Scientist: The target is a PRC-barrel domain-containing protein from Geodermatophilaceae.
Target sequence: MTADFWNFRDFRPVSAGDIDLSGFEVMGRDGSIGVVDKATNKVSASYLVVDTGDWRPHHQVILPAFTVERMDSEGRVVFVDRTRKEIEDAPDVTRAEMRAARFKDRLSGYYHGLYDTGL
Starting nanobody, numbered straight along the chain: QVQLVESGGGLVQTGDSLRLSCAASGRTISSYLMGWFRQAPGKERELVAAINSGGSATYYADFAKGRFTISRDNAKNMLYLRMSSLKPEDTAVYYCAAFEISPSYSPRGRKDYWGQGTQVTVSS

In silico complex, binder last:
């Protein structure tokens, strides 16, 4: 069974597709991850590009949309259910791969191990 | 700069309630996302609860839902965590944290502020 990490969860009454997530704070389970640079909301291709700031200088990370556990549109924050270390340990994605959107298979493999969708 | 000082921790028994306070100084916290985190010995720090700048929305970790209540008083520059139905697994150092939320700031140089922590010990 392959988990679909590339769709946002159901956040009723709010839909992530209705909100521009650019500039939102990203809060992980152990502290801030960074700030959303851009978000893509497309069926089976939804993800965040997050600027990590000082803990991973000059880096952006890709967060599959499924990592977002909850969002607060008024407060401009998304909560992800992963730690900074789990996100740091994800496969690096080069700038060329980000521009070409060529990273889903590697990141799906990594995040499968974390979410244990099992069957 | 923001300075955060936690208080209200202590030794309590299973089932007790406890109220933690976090006094902020240096700047008002009214524009900050505020949170409580905890760290037990040998474990990673984990988010307990968070509250947005206006107090209109809260987030709770699964273990905290139904037992803990986060609140803030922006006029007094205070953050609170009321904990009830405490269990031995809630034993940890509890930290207050403030996160600057501003679309006009670059992620580089954005500052997170942390208190020094207050110990909560829950005996069986």
């Amino acid at each position: 069974m392959t988990a679909d990490f590339w769709n946002f969860r159901d956040f009723r009454p709010v839909s992530a597709g209705d909100i521009d997530l650019s500039g939102f704070e990203v809060m992980g389970r152990d502290g801030s991850i960074g700030v959303v640079d851009k978000a893509t909301n497309k069926v089976s291709a939804s993800y965040l590009v997050v600027d990590t700031g000082d803990w991973r200088p000059h880096h952006q990370v890709i967060l599959p949309a499924f990592t977002v556990e909850r969002m607060d549109s008024e407060g401009r924050v998304v909560f992800v259910d992963r730690t900074r270390k789990e996100i740091e340990d994800a496969p690096d994605v080069t700038r060329a791969e980000m521009r070409a959107a060529r990273f889903k298979d590697r990141l799906s493999g990594y995040y499968h191990g974390l979410y244990d969708t099992g069957l | 700069q923001v300075q955060l000082v936690e208080s209200g921790g202590g030794l309590v028994q299973t089932g007790d309630s406890l109220r933690l306070s976090c006094a902020a100084s240096g700047r008002t916290i009214s524009s900050y996302l505020m949170g409580w985190f905890r760290q037990a010995p040998g474990k990673e720090r984990e988010l307990v609860a968070a509250i947005n700048s206006g107090g209109s929305a809260t987030y709770y970790a699964d273990f905290a839902k139904g037992r803990f209540t986060i609140s803030r008083d922006n006029a007094k520059n205070m953050l609170y965590l009321r904990m009830s139905s405490l269990k031995p697994e809630d034993t940890a150092v509890y930290y207050c944290a403030a996160f600057e939320i501003s679309p006009s700031y670059s992620p580089r140089g954005r500052k997170d502020y942390w208190g020094q922590g207050t110990q909560v010990t829950v005996s069986s």
All structures and binding effects here are computed estimates, and only experiments could confirm them. The first trial makes two mutations in CDR3, F to E at position 99 and D to Q at position 112. What is the expected effect on binding?

Colleague: Probably diminished binding, by a wide margin, so the starting design stays the running best. Its F99 lies against M27 and S32 of the target, while D112 only grazes S32. In the variant, neither new side chain can be placed with confidence. A likely reason is that E99 swaps a large aromatic ring for a charge beside M27, which is hydrophobic. The two mutations come together, so Q112 can't be judged separately.

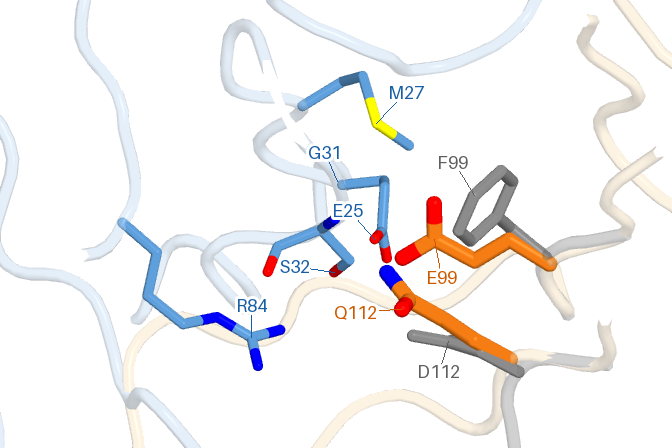
F to E at position 99 and D to Q at position 112, with the old side chains gray, the new ones orange and target residues including E25, M27 and S32 blue. In every panel, a dashed line is a polar contact in that particular model; the description keeps to bonds found in a majority of the models.

Scientist: The next trial is P to A at position 107, also in CDR3. Is it true that this would leave binding to the target unaffected?

Colleague: No, binding is predicted to rise, and A107 is carried forward. P107 touches V35 and D51 of the target; A107 keeps only V35 in the model. The contacts therefore don't explain the gain. One possibility is that alanine, being smaller and less rigid than proline, lets the loop settle more easily.

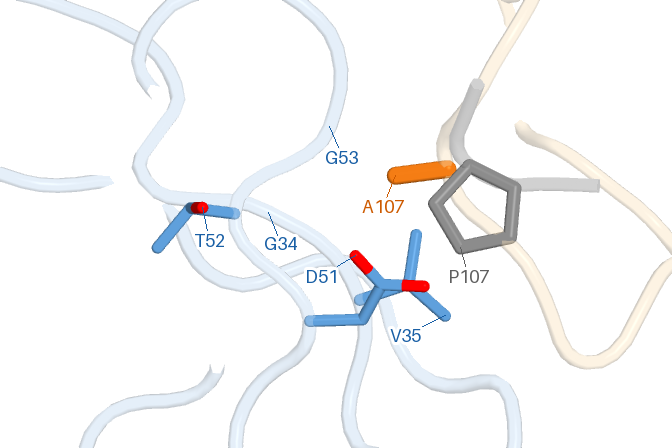
P to A at position 107, near V35 and D51 of the target.

Scientist: Back to position 99, with F to A alone. Is it correct to say that this variant outperforms the running best in binding the target?

Colleague: Incorrect; it is predicted to underperform badly, and F99 stays. The phenylalanine's contacts with M27 and S32 have no reliable replacement, because the model can't settle on a placement for A99. Alanine is probably too small to cover M27 as the ring does. This time no second mutation clouds the result.

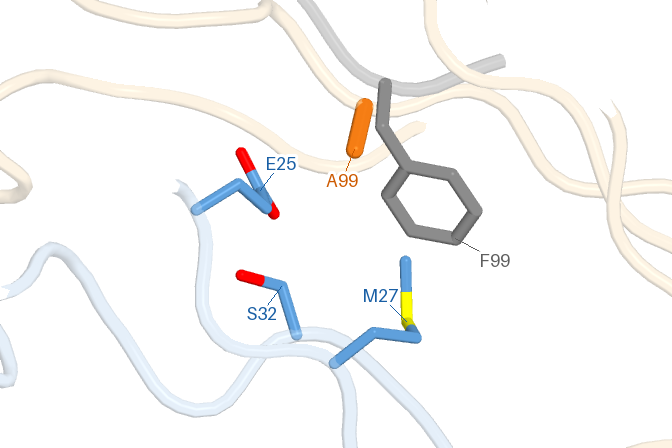
F to A at position 99, near M27 and S32 of the target.

Scientist: Now a pair: Y to A at position 59, in CDR2, and G to R at position 109, in CDR3. Does it raise, lower or preserve binding?

Colleague: It lowers it, and the predicted drop is large, so the running best is unchanged. Y59 hydrogen-bonds to E69 of the target and lies against E69, R70 and F79. G109 makes only a slight contact with D54. Neither replacement is placed reliably. Alanine has no ring and no polar group to replace the tyrosine's contacts, but this pair alone can't show which mutation does the damage.

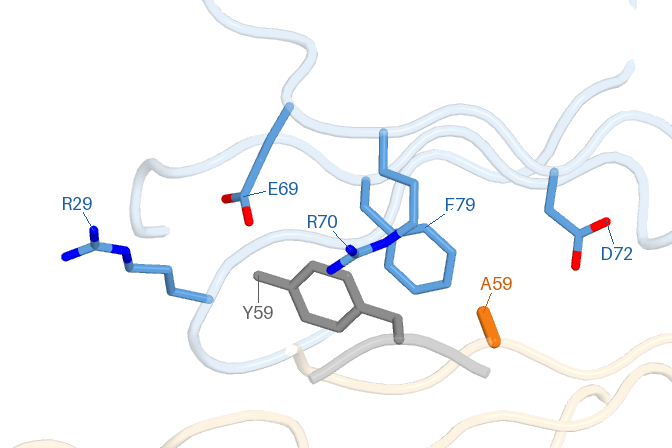
Y to A at position 59, near E69, R70 and F79 of the target.

Scientist: Another CDR3 pair: F to S at position 99 with R to P at position 108. What is the expected outcome?

Colleague: Probably much weaker binding, so both original residues stay. F99 again gives up its place against M27 and S32, and R108 its light contacts with G53, D54 and H58 of the target. The model is unsure where either new residue sits. Serine is small and polar, a poor match for M27, and F to A alone is already predicted to be costly. What P108 adds is unknown.

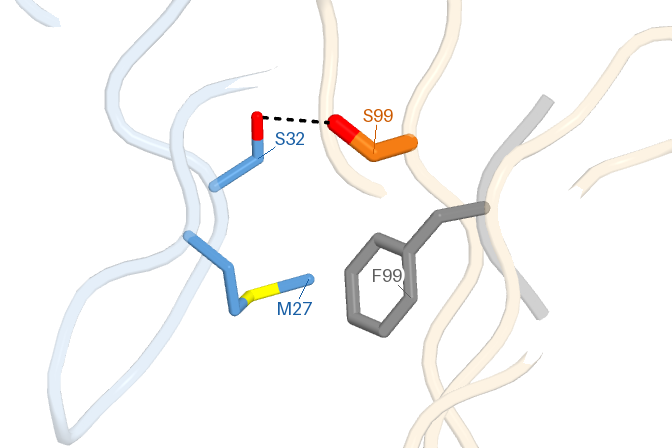
F to S at position 99, near M27 and S32 of the target.

Scientist: In CDR2, take A to R at position 57. Would binding to the target be left unaffected?

Colleague: No, binding is predicted to drop, though not as steeply as in the position 99 trials. A57 stays. It sits at the edge of D72 of the target, and R57 does gain a fuller contact there. But the binder's neighboring N52 loses its hydrogen bond to the same D72. The opposite charges look attractive on paper; the long arginine may simply crowd N52 out.

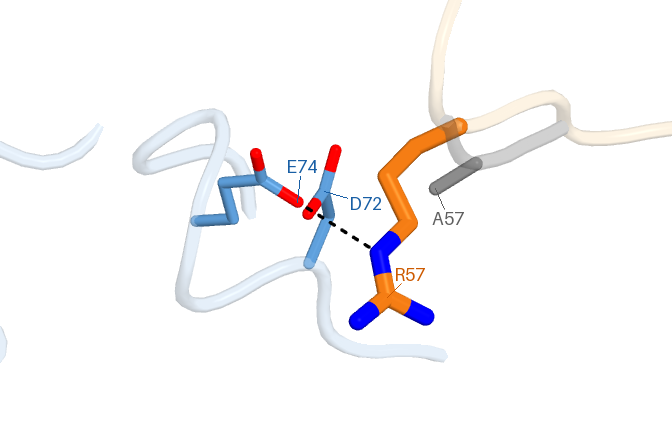
A to R at position 57, near D72 and E74 of the target.

Scientist: The next trial joins S to G at position 53, in CDR2, with Y to K at position 105, in CDR3. Does this variant outperform the running best?

Colleague: Correct; it is predicted to bind better, and both mutations are carried forward with A107. Neither original residue has a lasting contact with the target, and G53 doesn't gain one. K105 does, lying against S22 and G23 of the target. That contact may help, but the mutations arrive together, so the gain belongs to the pair.

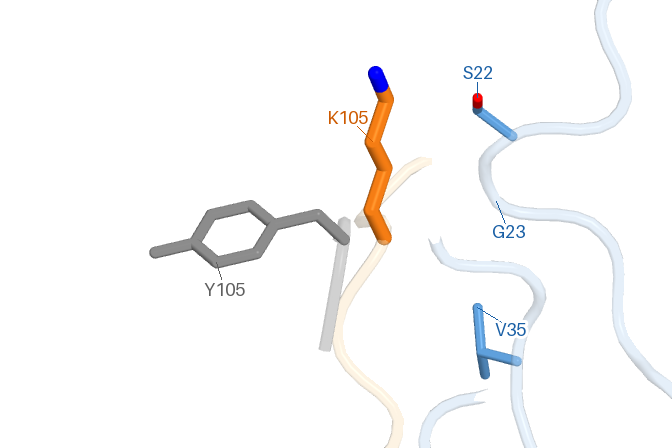
Y to K at position 105, near S22 and G23 of the target.

Scientist: What about R to N at position 110, in CDR3: does it raise, lower or preserve binding?

Colleague: It lowers it, by a large predicted margin, so R110 stays. This arginine forms a salt bridge with E25 of the target and rests against V35. N110 has no dependable position in the model. Asparagine is shorter and uncharged, so it can't rebuild the salt bridge, which is the likeliest reason for the loss.

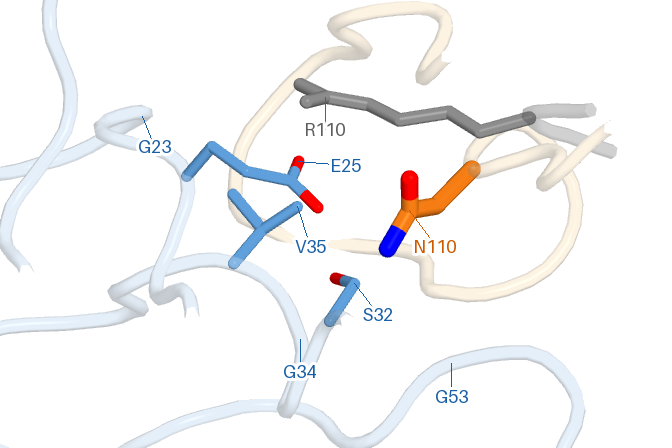
R to N at position 110, near E25 and V35 of the target.

Scientist: Position 59 again, this time Y to S on its own. What is the expected binding outcome?

Colleague: Probably greatly diminished binding, and Y59 is retained. The tyrosine's hydrogen bond to E69 and its contacts with E69, R70 and F79 are at stake, and S59 can't be placed reliably. Serine keeps a hydroxyl but has no ring to lay against F79. With a single mutation, the predicted loss traces to position 59 itself.

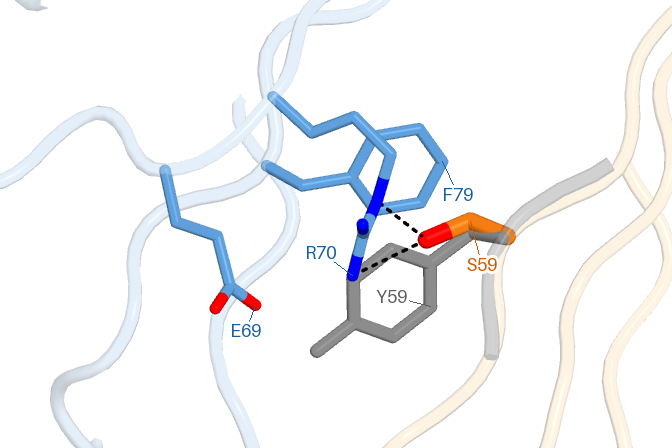
Y to S at position 59, near E69, R70 and F79 of the target.

Scientist: Suppose K goes to Y at position 105 and A to P at position 107, which restores both starting residues. Is it true that binding stays the same?

Colleague: No, binding is predicted to fall sharply, so K105 and A107 stay. K105 leaves S22 and G23 of the target, and Y105 instead hydrogen-bonds to D51 and lies against it. A107 touches V35 and D51 more firmly than P107 does. The new bond evidently doesn't make up for the rest. The binder's G53 is still present here, so it doesn't seem able to hold the earlier gains alone.

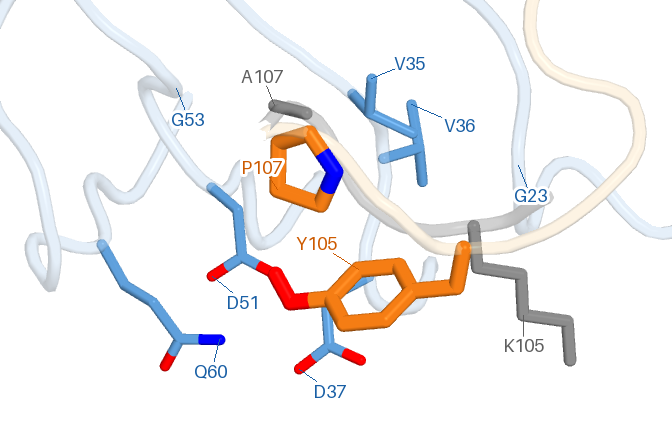
K to Y at position 105 and A to P at position 107, near G23, V35 and D51 of the target.

Scientist: Next, I to R at position 101, in CDR3. Is it correct that this variant outperforms the running best?

Colleague: Incorrect; it is predicted to do far worse, and I101 stays. I101 lies against E25 of the target. An arginine might be expected to pair with that acid, but in the model R101 turns away and its side chain hydrogen-bonds to the backbone of G75 and R76. The binder's D62 also ends up near E69, acid beside acid. That repulsion may contribute, though the contacts don't fully account for so large a loss.

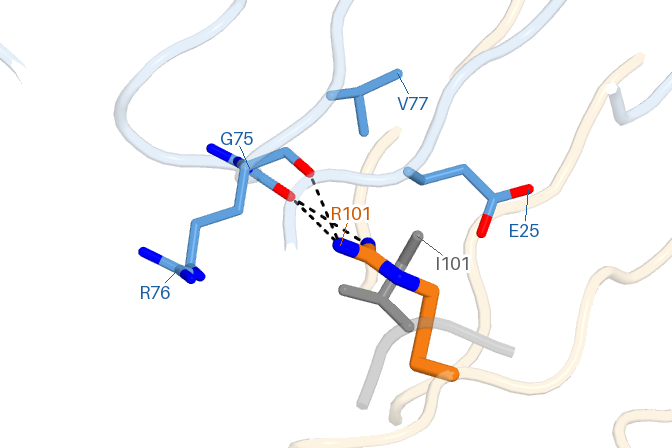
I to R at position 101, near E25, G75 and R76 of the target.

Scientist: A gentler change at position 99, F to L, comes with G to S at position 109. Does the pair raise, lower or preserve binding?

Colleague: It lowers it, again by a large predicted margin, and neither mutation is kept. F99 covers M27 and S32 of the target, and G109 just reaches D54. Neither L99 nor S109 settles into a trustworthy position. Leucine is hydrophobic but lacks the flat ring, which may matter here. Since S109 comes along, leucine can't take all the blame.

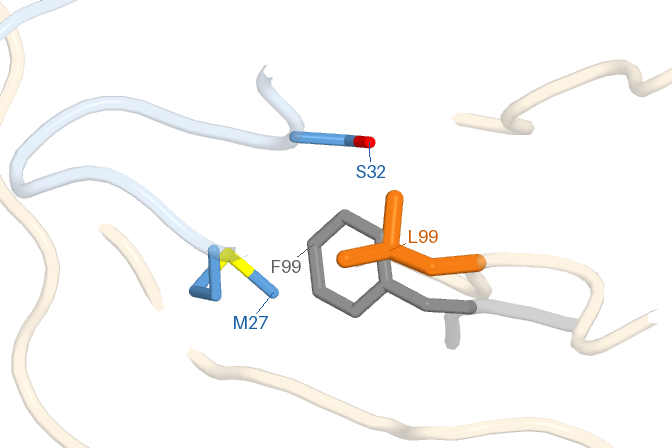
F to L at position 99, near M27 and S32 of the target.

Scientist: At position 59, Y to Q keeps a polar group and some length. What is the expected outcome?

Colleague: Probably much weaker binding all the same, so Y59 remains. Q59 does keep a hydrogen bond to E69 of the target and contacts with R70 and F79. Elsewhere, the binder's L47 loses its contact with F79, and R110 its contact with V35. The hydrogen bond alone is evidently not enough, and the missing aromatic ring is the simplest explanation.

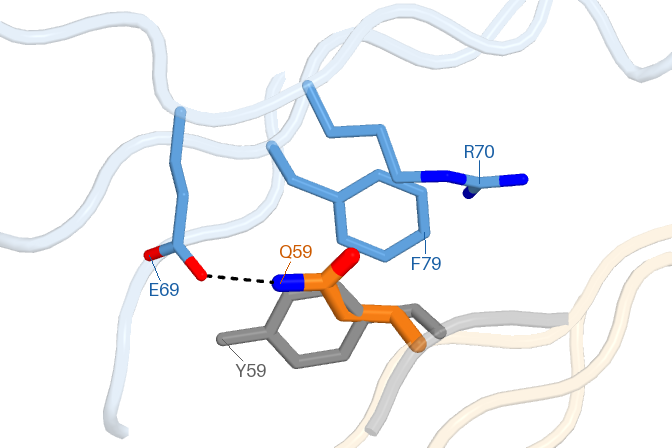
Y to Q at position 59, near E69, R70 and F79 of the target.

Scientist: Now two CDR2 mutations, A to V at position 57 and Y to G at position 59. Would binding be unaffected?

Colleague: No, a large drop is predicted, and the running best stands. A57 has only a marginal contact with D72 of the target, whereas Y59 engages E69, R70 and F79. Neither new residue is positioned with confidence. Glycine has no side chain to replace the tyrosine, which fits the losses with serine and glutamine. V57's own effect stays hidden.

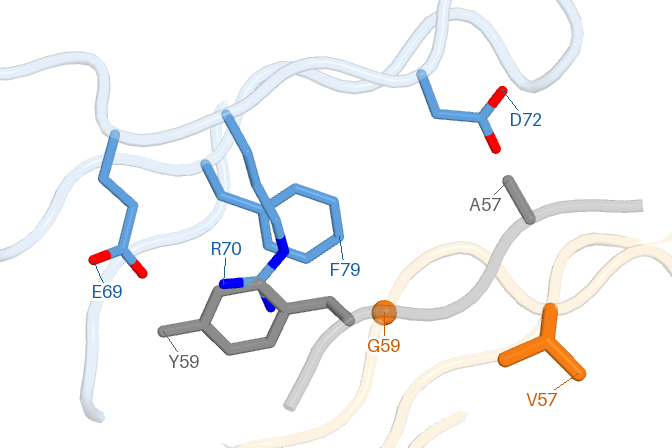
A to V at position 57 and Y to G at position 59, near E69, D72 and F79 of the target.

Scientist: Position 112 returns, alone this time, as D to H. Does this variant outperform the running best?

Colleague: Correct; stronger binding is predicted, and H112 is carried forward. D112 sits near the end of CDR3 and only brushes S32 and R84 of the target. H112 hydrogen-bonds to E25 instead. Replacing an acid with histidine probably suits this spot because E25 is itself acidic.

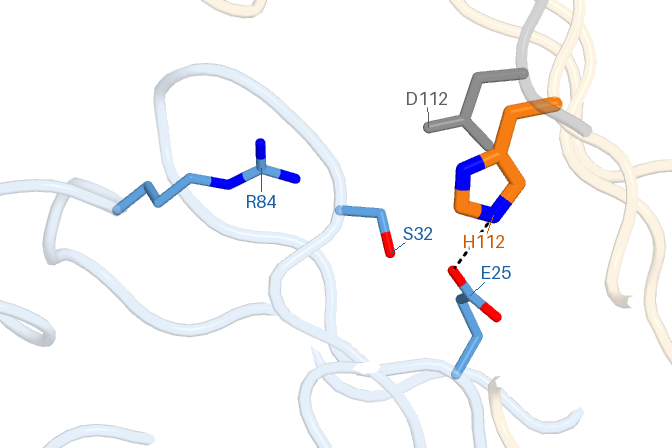
D to H at position 112, near E25, S32 and R84 of the target.

Scientist: And R to I at position 110: does it raise, lower or preserve binding?

Colleague: It lowers it, a clear predicted loss, so R110 stays. In the running best, its side chain hydrogen-bonds to the backbone of G23 of the target, forms a salt bridge with E25 and rests against V35. I110 has no lasting contact at all. Isoleucine is hydrophobic, but it has no charge to offer E25.

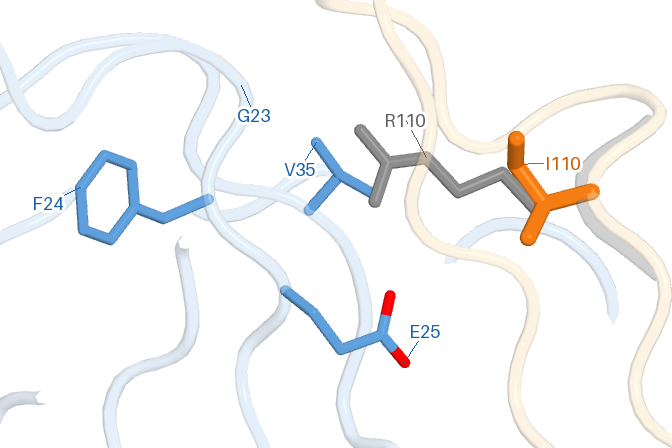
R to I at position 110, near G23, E25 and V35 of the target.

Scientist: So which design is the overall best?

Colleague: The one carrying P to A at position 107, S to G at position 53, Y to K at position 105 and D to H at position 112. It is predicted to bind far better than the starting design.
Final design: QVQLVESGGGLVQTGDSLRLSCAASGRTISSYLMGWFRQAPGKERELVAAINGGGSATYYADFAKGRFTISRDNAKNMLYLRMSSLKPEDTAVYYCAAFEISPSKSARGRKHYWGQGTQVTVSS

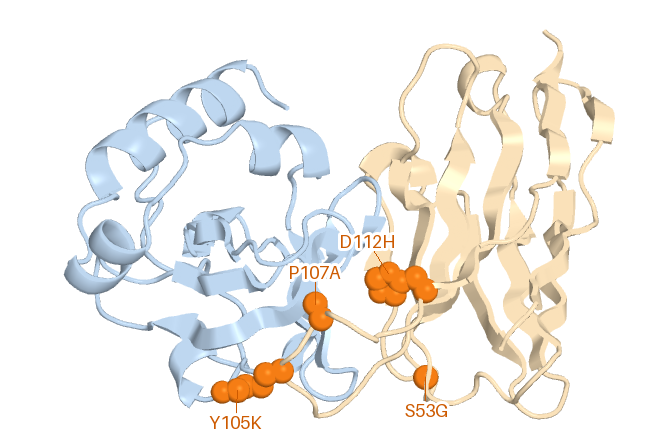
The whole final complex, with the target pale blue, the binder pale orange and the side chains that differ from the start shown as orange spheres.

Scientist: What does this target want from a binder, then?

Colleague: The predictions favor two aromatic anchors. Position 99 wants phenylalanine against M27 and S32; alanine alone is costly, and glutamate, serine and leucine fail in pairs. Position 59 wants tyrosine against E69 and F79, since serine and glutamine each fail alone.

Scientist: And around E25?

Colleague: Positive charge at position 110: arginine is favored over both asparagine and isoleucine. Histidine at position 112 adds a hydrogen bond to E25. At position 101, keep isoleucine, because arginine, the only alternative tried, is predicted to be much worse despite the nearby acid.

Scientist: What about the smaller positions?

Colleague: Alanine is favored over proline at position 107. Lysine at position 105 looks useful beside S22 and G23, but it was only ever changed along with another residue, as was glycine at position 53. At position 57, keep alanine, as arginine disturbs N52's bond to D72.

Scientist: And what should a designer avoid?

Colleague: Shrinking the aromatic anchors, removing the charge at position 110, or assuming that one new hydrogen bond or charge pair will repay lost contacts. Acids near the target's own acids also deserve suspicion: the binder's E44 still sits close to D30, a spot these trials leave untested.